# Fitting a minibinder to a YopX domain protein

The surface covered by this 91-residue minibinder consists mostly of loops, with an exposed phenylalanine, a methionine and several charged side chains. It belongs to a YopX protein domain-containing protein from Bacteroidota, which the binder meets with side chains from its β-strands.

Target sequence: MKDKVMYNTMQEHWHQSELVGIDAIVFSDGSMKLIDISANENQEIKNTFGKEYHFSISGTTSLNEIIEKYDNDIWSVCQINDQITIDNLYNFVCGEGEMGNEGFIAKLDIDGKIVWSLYSTTSNPFCKLEYSNGRLRAVSTSNFAVIIDAYGDGITIDNYL

Starting binder sequence: GVPFEILAVDGVNIMVQVNQELTEDDKVAIAYDIAKLFGLFKENEYANIDIRDKDGKLIYEVAVKFIDGELYVAIRDIETKEQTKRKVPVN

Here is the predicted structure of the unmutated complex.
Amino acid sequence: MKDKVMYNTMQEHWHQSELVGIDAIVFSDGSMKLIDISANENQEIKNTFGKEYHFSISGTTSLNEIIEKYDNDIWSVCQINDQITIDNLYNFVCGEGEMGNEGFIAKLDIDGKIVWSLYSTTSNPFCKLEYSNGRLRAVSTSNFAVIIDAYGDGITIDNYL
Amino acid sequence: GVPFEILAVDGVNIMVQVNQELTEDDKVAIAYDIAKLFGLFKENEYANIDIRDKDGKLIYEVAVKFIDGELYVAIRDIETKEQTKRKVPVN
């Protein structure tokens, strides 16, 4: 069941160009998955300056718990760098977060309301969105991509652009 | 400032090498020097700096962004995964 208070809170902040600025995916019902996008050294990968990025989910929580934990000091100003419309139903946006190492990807419904947002403090900004065969591809300025199933729940990394 | 060598540049990504251990202030100084060298004291300009040690090992990731007269510096330790943040006035 969606938490109407948490839904409205997310939409109010999105209207002000703000997202939950921690390493997480936040869903419109207020549920959250804690994530990590990080690199290990792999000098065979030239496009990323010898970095091999990995994605993992490290836990779950809720927006309400995070708001209480940090005394509501969790909202980060963001800027959209690219947008793509899928099937006349959803808009996907990506861009940069508050700091130069931060990036975000968000799914919006046709009315421009947040369905979910992904924020990373280690991905660097996302600068380009591509869509093909049900998969959204968000390219980071670090020259790797996050691959997201548009209608499923799969997330992977492409290190070989 | 602390001596460093620029090994590569690709867009906003900058790779440097250092020959000594770095304090937190040393890392901030490198970030400042790079921002000055690449002309990043303009609103919303940013760069991402990979710091490698004398053996070529990646040891820090440093992000800079210029906002409203200040250089924002985020430093991530590769081994510990801990991040610190600083603001440095430019004028």

All structures and binding outcomes here are computed, not measured. Each design makes one or more swaps in the current lead, initially the starting binder, and is compared with that lead.

## Design 1: K65R

The K65R variant is predicted to keep its affinity. On binder strand 4, arginine preserves lysine's salt bridge to target E96 and its hydrogen bond to the target's G97 backbone, though not its contact with G100. Either long, positive side chain seems to serve. The starting binder remains the lead.

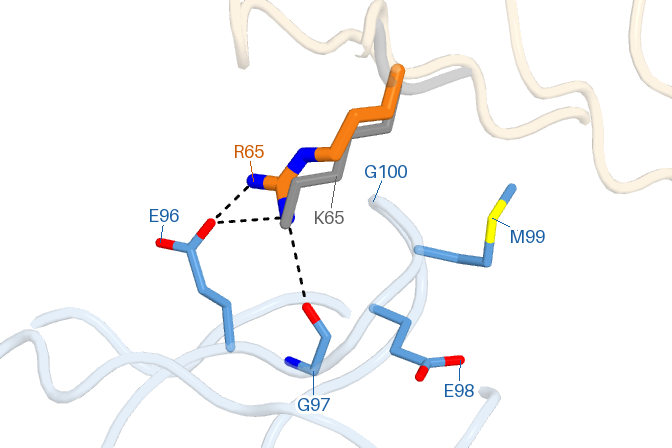
K65R beside target residues E96 to G100, with the old side chain gray, the new one orange and target residues blue. Dashes in these pictures mark polar contacts in a single prediction; the text counts only contacts that most of the models share.

## Design 2: V12L/R52G

For V12L/R52G, predicted binding is much lower. Binder V12, in a loop, only grazes target T141, whereas R52 on strand 3 pairs with target E41 and hydrogen-bonds to the target's F49 backbone. Glycine can replace neither side-chain interaction, a plausible cause, but the variant cannot be reliably placed on the target and the swaps are not separated. Both are dropped.

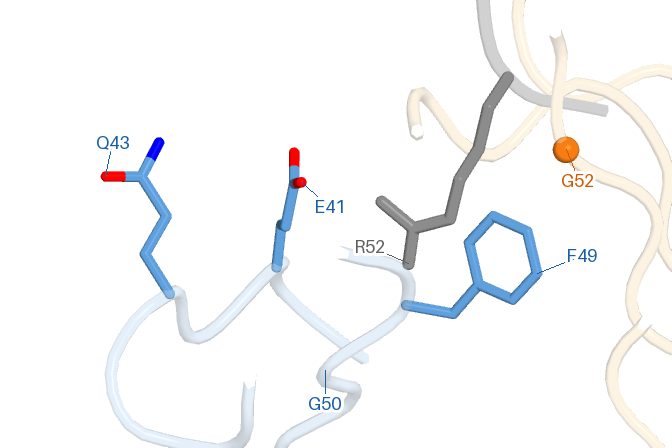
R52G with target E41, Q43, F49 and G50.

## Design 3: R76F

Predicted affinity for the R76F variant stays about the same. Arginine on strand 5 rests against target T122, while phenylalanine finds no lasting partner. A new hydrogen bond from binder E61 to target N124 may compensate, or the lost contact may matter little. The lead is unchanged.

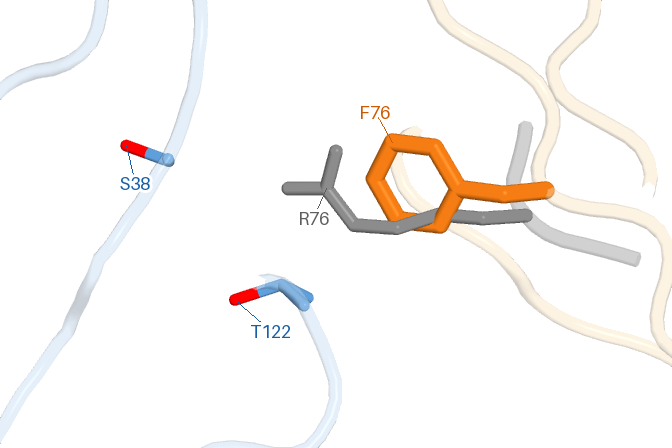
R76F with target S38 and T122.

## Design 4: D50H

The D50H swap hurts predicted binding. Aspartate on strand 3 forms a salt bridge with target K51. Histidine merely lies against target K51 and F49, and binder A8 loses touch with F49. A negative charge appears to suit this spot better than added bulk, and D50 stays.

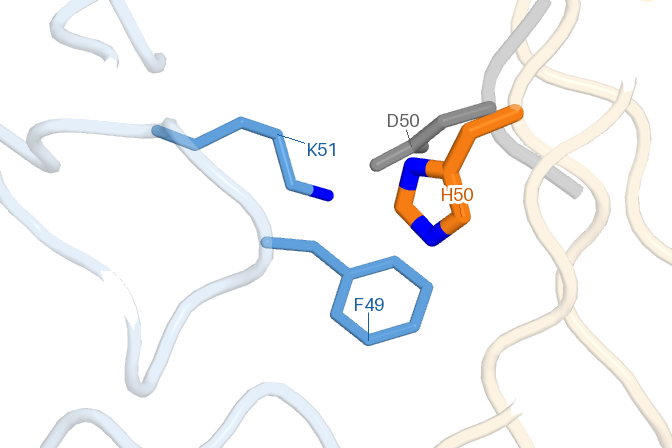
D50H with target F49 and K51.

## Design 5: N48H/I67F

The computed verdict on N48H/I67F is a greatly improved binder. On strand 3, histidine retains asparagine's contact with target N124 and adds packing and a hydrogen bond to target T141. On strand 4, I67 only brushes target E98, and F67 has no stable contact. Histidine's polar ring is the likelier contributor, although neither swap is tested alone. Both enter the current lead.

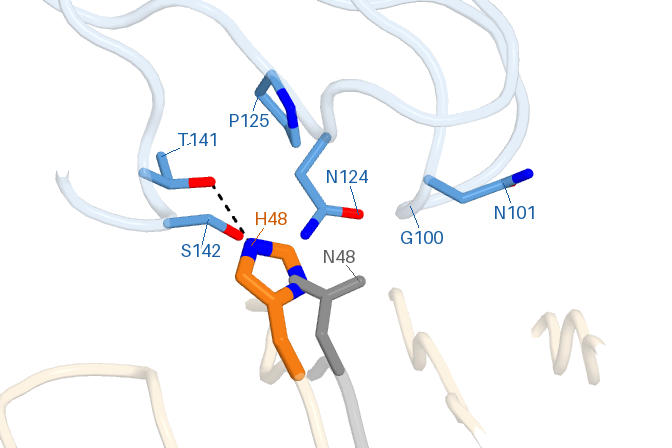
N48H amid target G100, N101, N124, P125, T141 and S142.

## Design 6: Y46K

With Y46K, the binder is expected to bind more tightly. In the current lead, this strand 3 tyrosine leans on target T141. Lysine instead lies along target P125 and forms a salt bridge with target E96. Matching that acidic loop with another positive charge probably explains the gain, and the swap is carried forward.

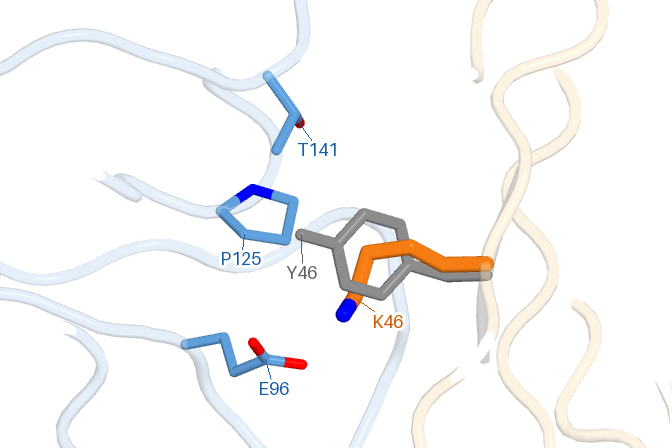
Y46K with target E96, P125 and T141.

## Design 7: A63M/V73L

The A63M/V73L variant is predicted to lose affinity. Methionine on strand 4 touches target G100 and N101 as alanine does, and binder position 73 stays marginal. Elsewhere, binder K65, Q83 and K87 lose contacts with target G100, T121 and E98, respectively. The bulkier methionine may disturb a close fit, though V73L could contribute. Neither is kept.

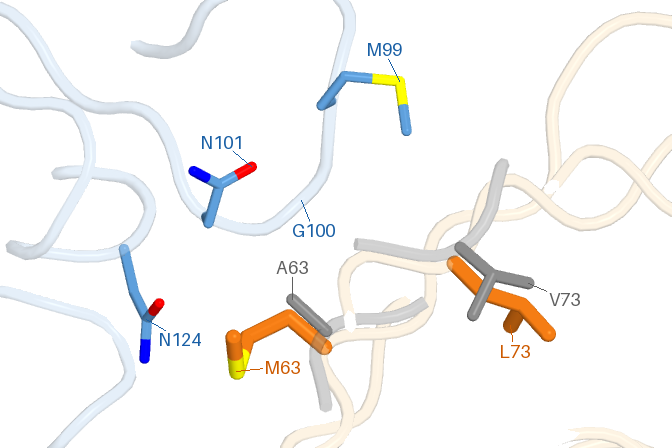
A63M/V73L with target M99, G100, N101 and N124.

## Design 8: M15E

For M15E, modelled binding is steady. Both side chains reach from strand 2 to target F49, and binder D50 gains packing against target K51. Glutamate's methylene groups may stand in for methionine beside the ring. The lead retains M15.

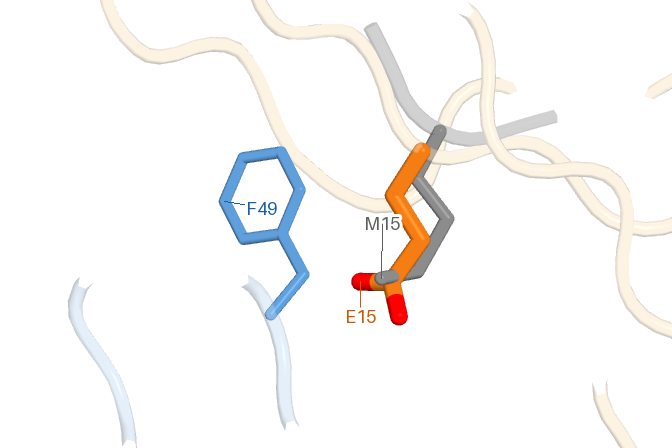
M15E beside target F49.

## Design 9: D50L/K65G

Predicted affinity for D50L/K65G goes down sharply. Leucine trades the salt bridge with target K51 for contact with target F49, while glycine gives up the bonds to target E96 and G97. The binder shifts, and its H48 separates from target T141. New hydrogen bonds to target N143 and N124 apparently cannot offset these losses. The pair is discarded.

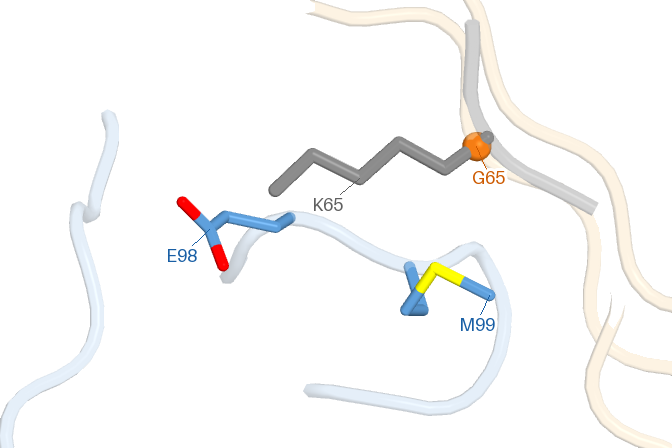
K65G near target E98 and M99, with the old binder laid onto the new pose.

## Design 10: K65Y/K87Y

The K65Y/K87Y change badly hurts predicted binding. Binder Y65 still touches target G100 but lacks lysine's bonds to E96 and G97. On strand 6, Y87 forfeits the salt bridge to target E98 and only skims M99. Neutral rings seem poor substitutes for positive charges here, although each swap's share is unknown. Both lysines stay.

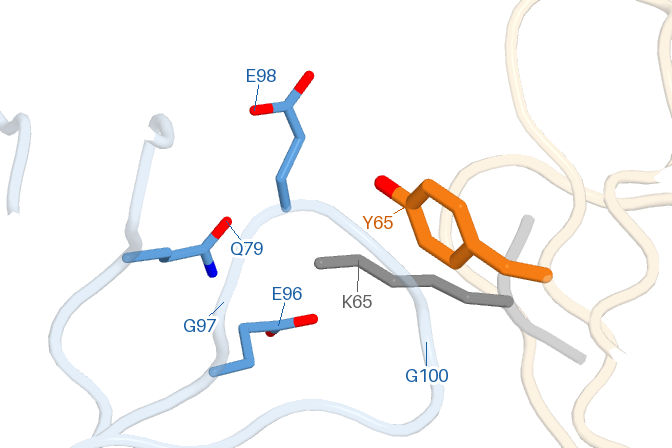
K65Y with target Q79, E96, G97, E98 and G100.

## Design 11: R76H/R86Y

The R76H/R86Y variant is computed to be a roughly equivalent binder. Histidine largely withdraws from arginine's contact with target T122, and binder position 86 hardly reaches target M99 in either form. Binder Q83 also loses its hydrogen bond to target N101. Position 76 again looks tolerant, and the lead stands.

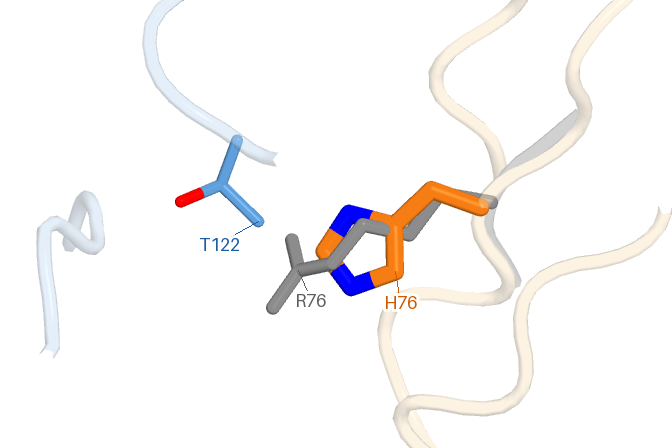
R76H beside target T122.

## Design 12: Y72R

With Y72R, tighter binding is expected. On strand 5, arginine maintains tyrosine's packing against target E98 and M99 and adds a hydrogen bond to the E98 backbone. Binder N44 and K65 gain hydrogen bonds to target Q79, while binder R52 loses its bond to target F49. A long, positive hydrogen-bond donor plausibly suits the acidic loop. This design becomes the current lead.

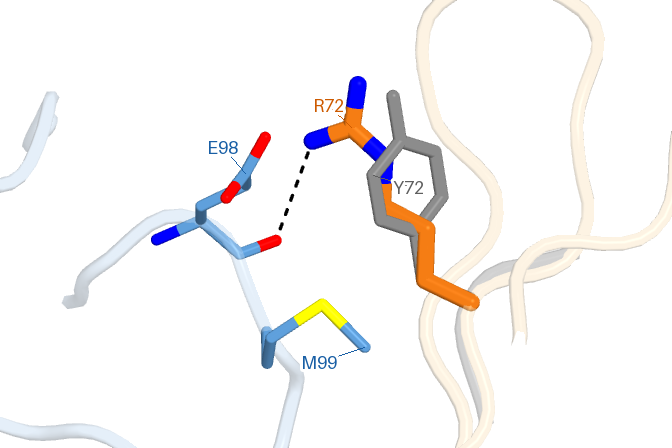
Y72R with target E98 and M99.

## Design 13: N44D/R72V

The N44D/R72V variant loses predicted affinity. Aspartate on strand 3 lacks asparagine's donor group and loses the hydrogen bond to target Q79. The short valine reaches target M99 but not E98, which also loses its salt bridge with binder K87. Contacts gained by binder R52 and L58 seem insufficient in return. Either swap could be responsible, and neither is adopted.

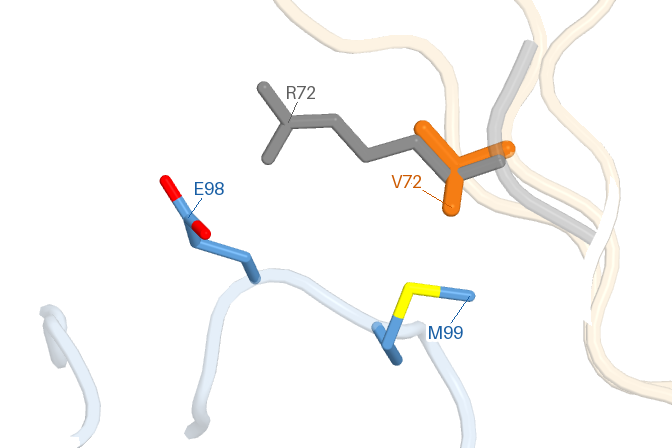
R72V with target E98 and M99.

## Design 14: N13Y

For N13Y, predicted binding is about level. Tyrosine on strand 2 stays against target F49 but loses asparagine's hydrogen bond to the target's T141 backbone. Binder A8, M15 and R76 also lose contacts, while binder L58 meets target E41. These changes do not readily explain the even result. The lead keeps N13.

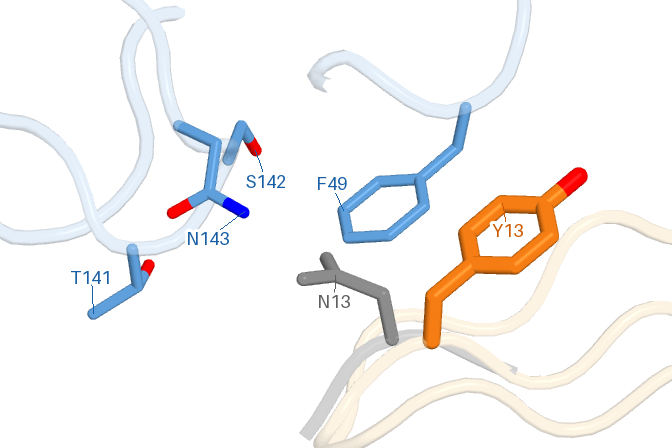
N13Y with target F49, T141, S142 and N143.

## Design 15: V9Q

Predicted affinity for V9Q is essentially unchanged. Both valine and glutamine on strand 1 scarcely reach target F49, so there is probably little to gain or lose. The swap is not retained.

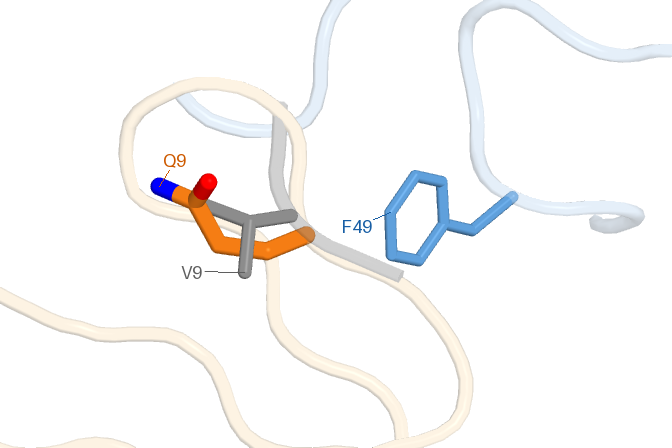
V9Q near target F49.

## Design 16: Q17K/K46R

The Q17K/K46R change is about neutral for modelled binding. Position 17 on binder strand 2 makes no persistent contact before or after. Binder R46 preserves lysine's interactions with target E96 and P125 and also reaches T141. The lead does not change.

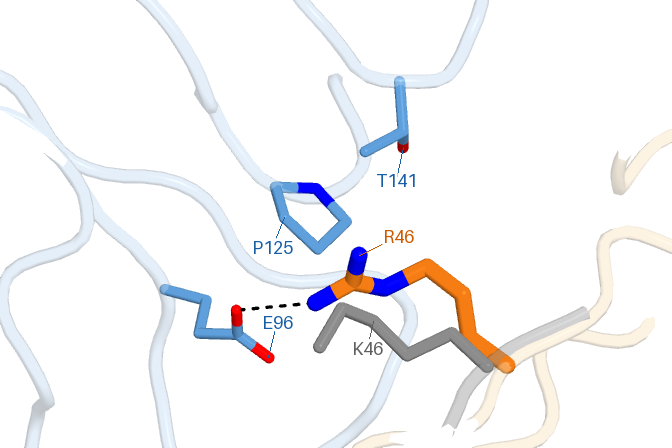
K46R, from the double swap, with target E96, P125 and T141.

## Design 17: K46R

Alone, K46R gives a binder predicted to be about equivalent. Arginine again keeps the salt bridge with target E96 and adds contact with T141, while binder N13 loses its hydrogen bond to that threonine's backbone. Charge seems to matter more than which basic residue supplies it. The lead retains K46.

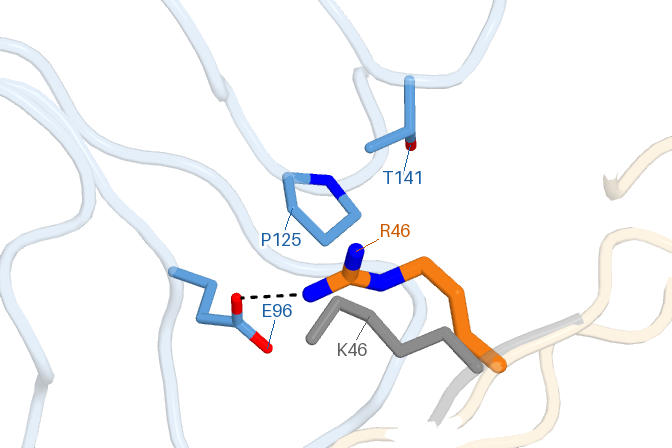
K46R alone with target E96, P125 and T141.

## The final design

The best overall is design 12, which carries Y46K/N48H/I67F/Y72R. It is predicted to bind far better than the starting binder, with a confidently modelled interface.

Final binder sequence: GVPFEILAVDGVNIMVQVNQELTEDDKVAIAYDIAKLFGLFKENEKAHIDIRDKDGKLIYEVAVKFFDGELRVAIRDIETKEQTKRKVPVN

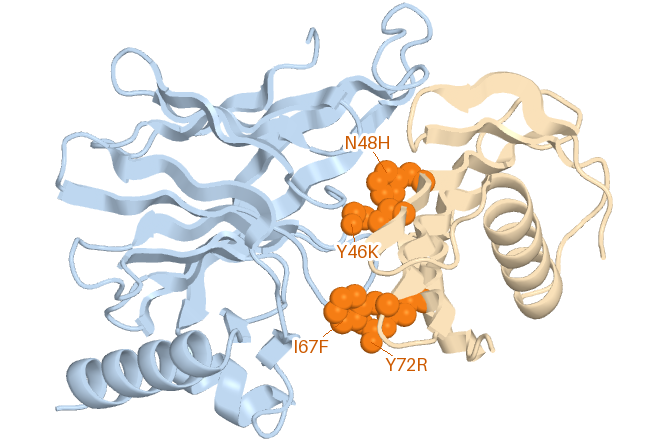
The final complex, with the target pale blue, the binder pale orange and side chains that differ from the start as orange spheres.

## What this target wants from a binder

The predictions favor long, positive side chains facing the target's acidic E96–G100 loop: lysine or arginine at binder positions 46 and 65, arginine at 72 and lysine at 87. They also favor binder H48 against target N124 and T141, although its benefit is seen only together with I67F. Binder N44 supplies a hydrogen bond to target Q79.

Around target F49, the favored arrangement pairs binder D50 and E61 with target K51, and binder R52 with target E41. Binder A8, D10, N13 and M15 surround the ring itself. Binder positions 9, 13, 15, 17, 76 and 86 tolerate the swaps tried.

The predictions argue against replacing binder D50 with a neutral residue. On the less direct evidence of paired swaps, they also discourage removing the positive charges at binder positions 52, 65, 72 and 87, placing an acid at 44, or adding bulk at 63.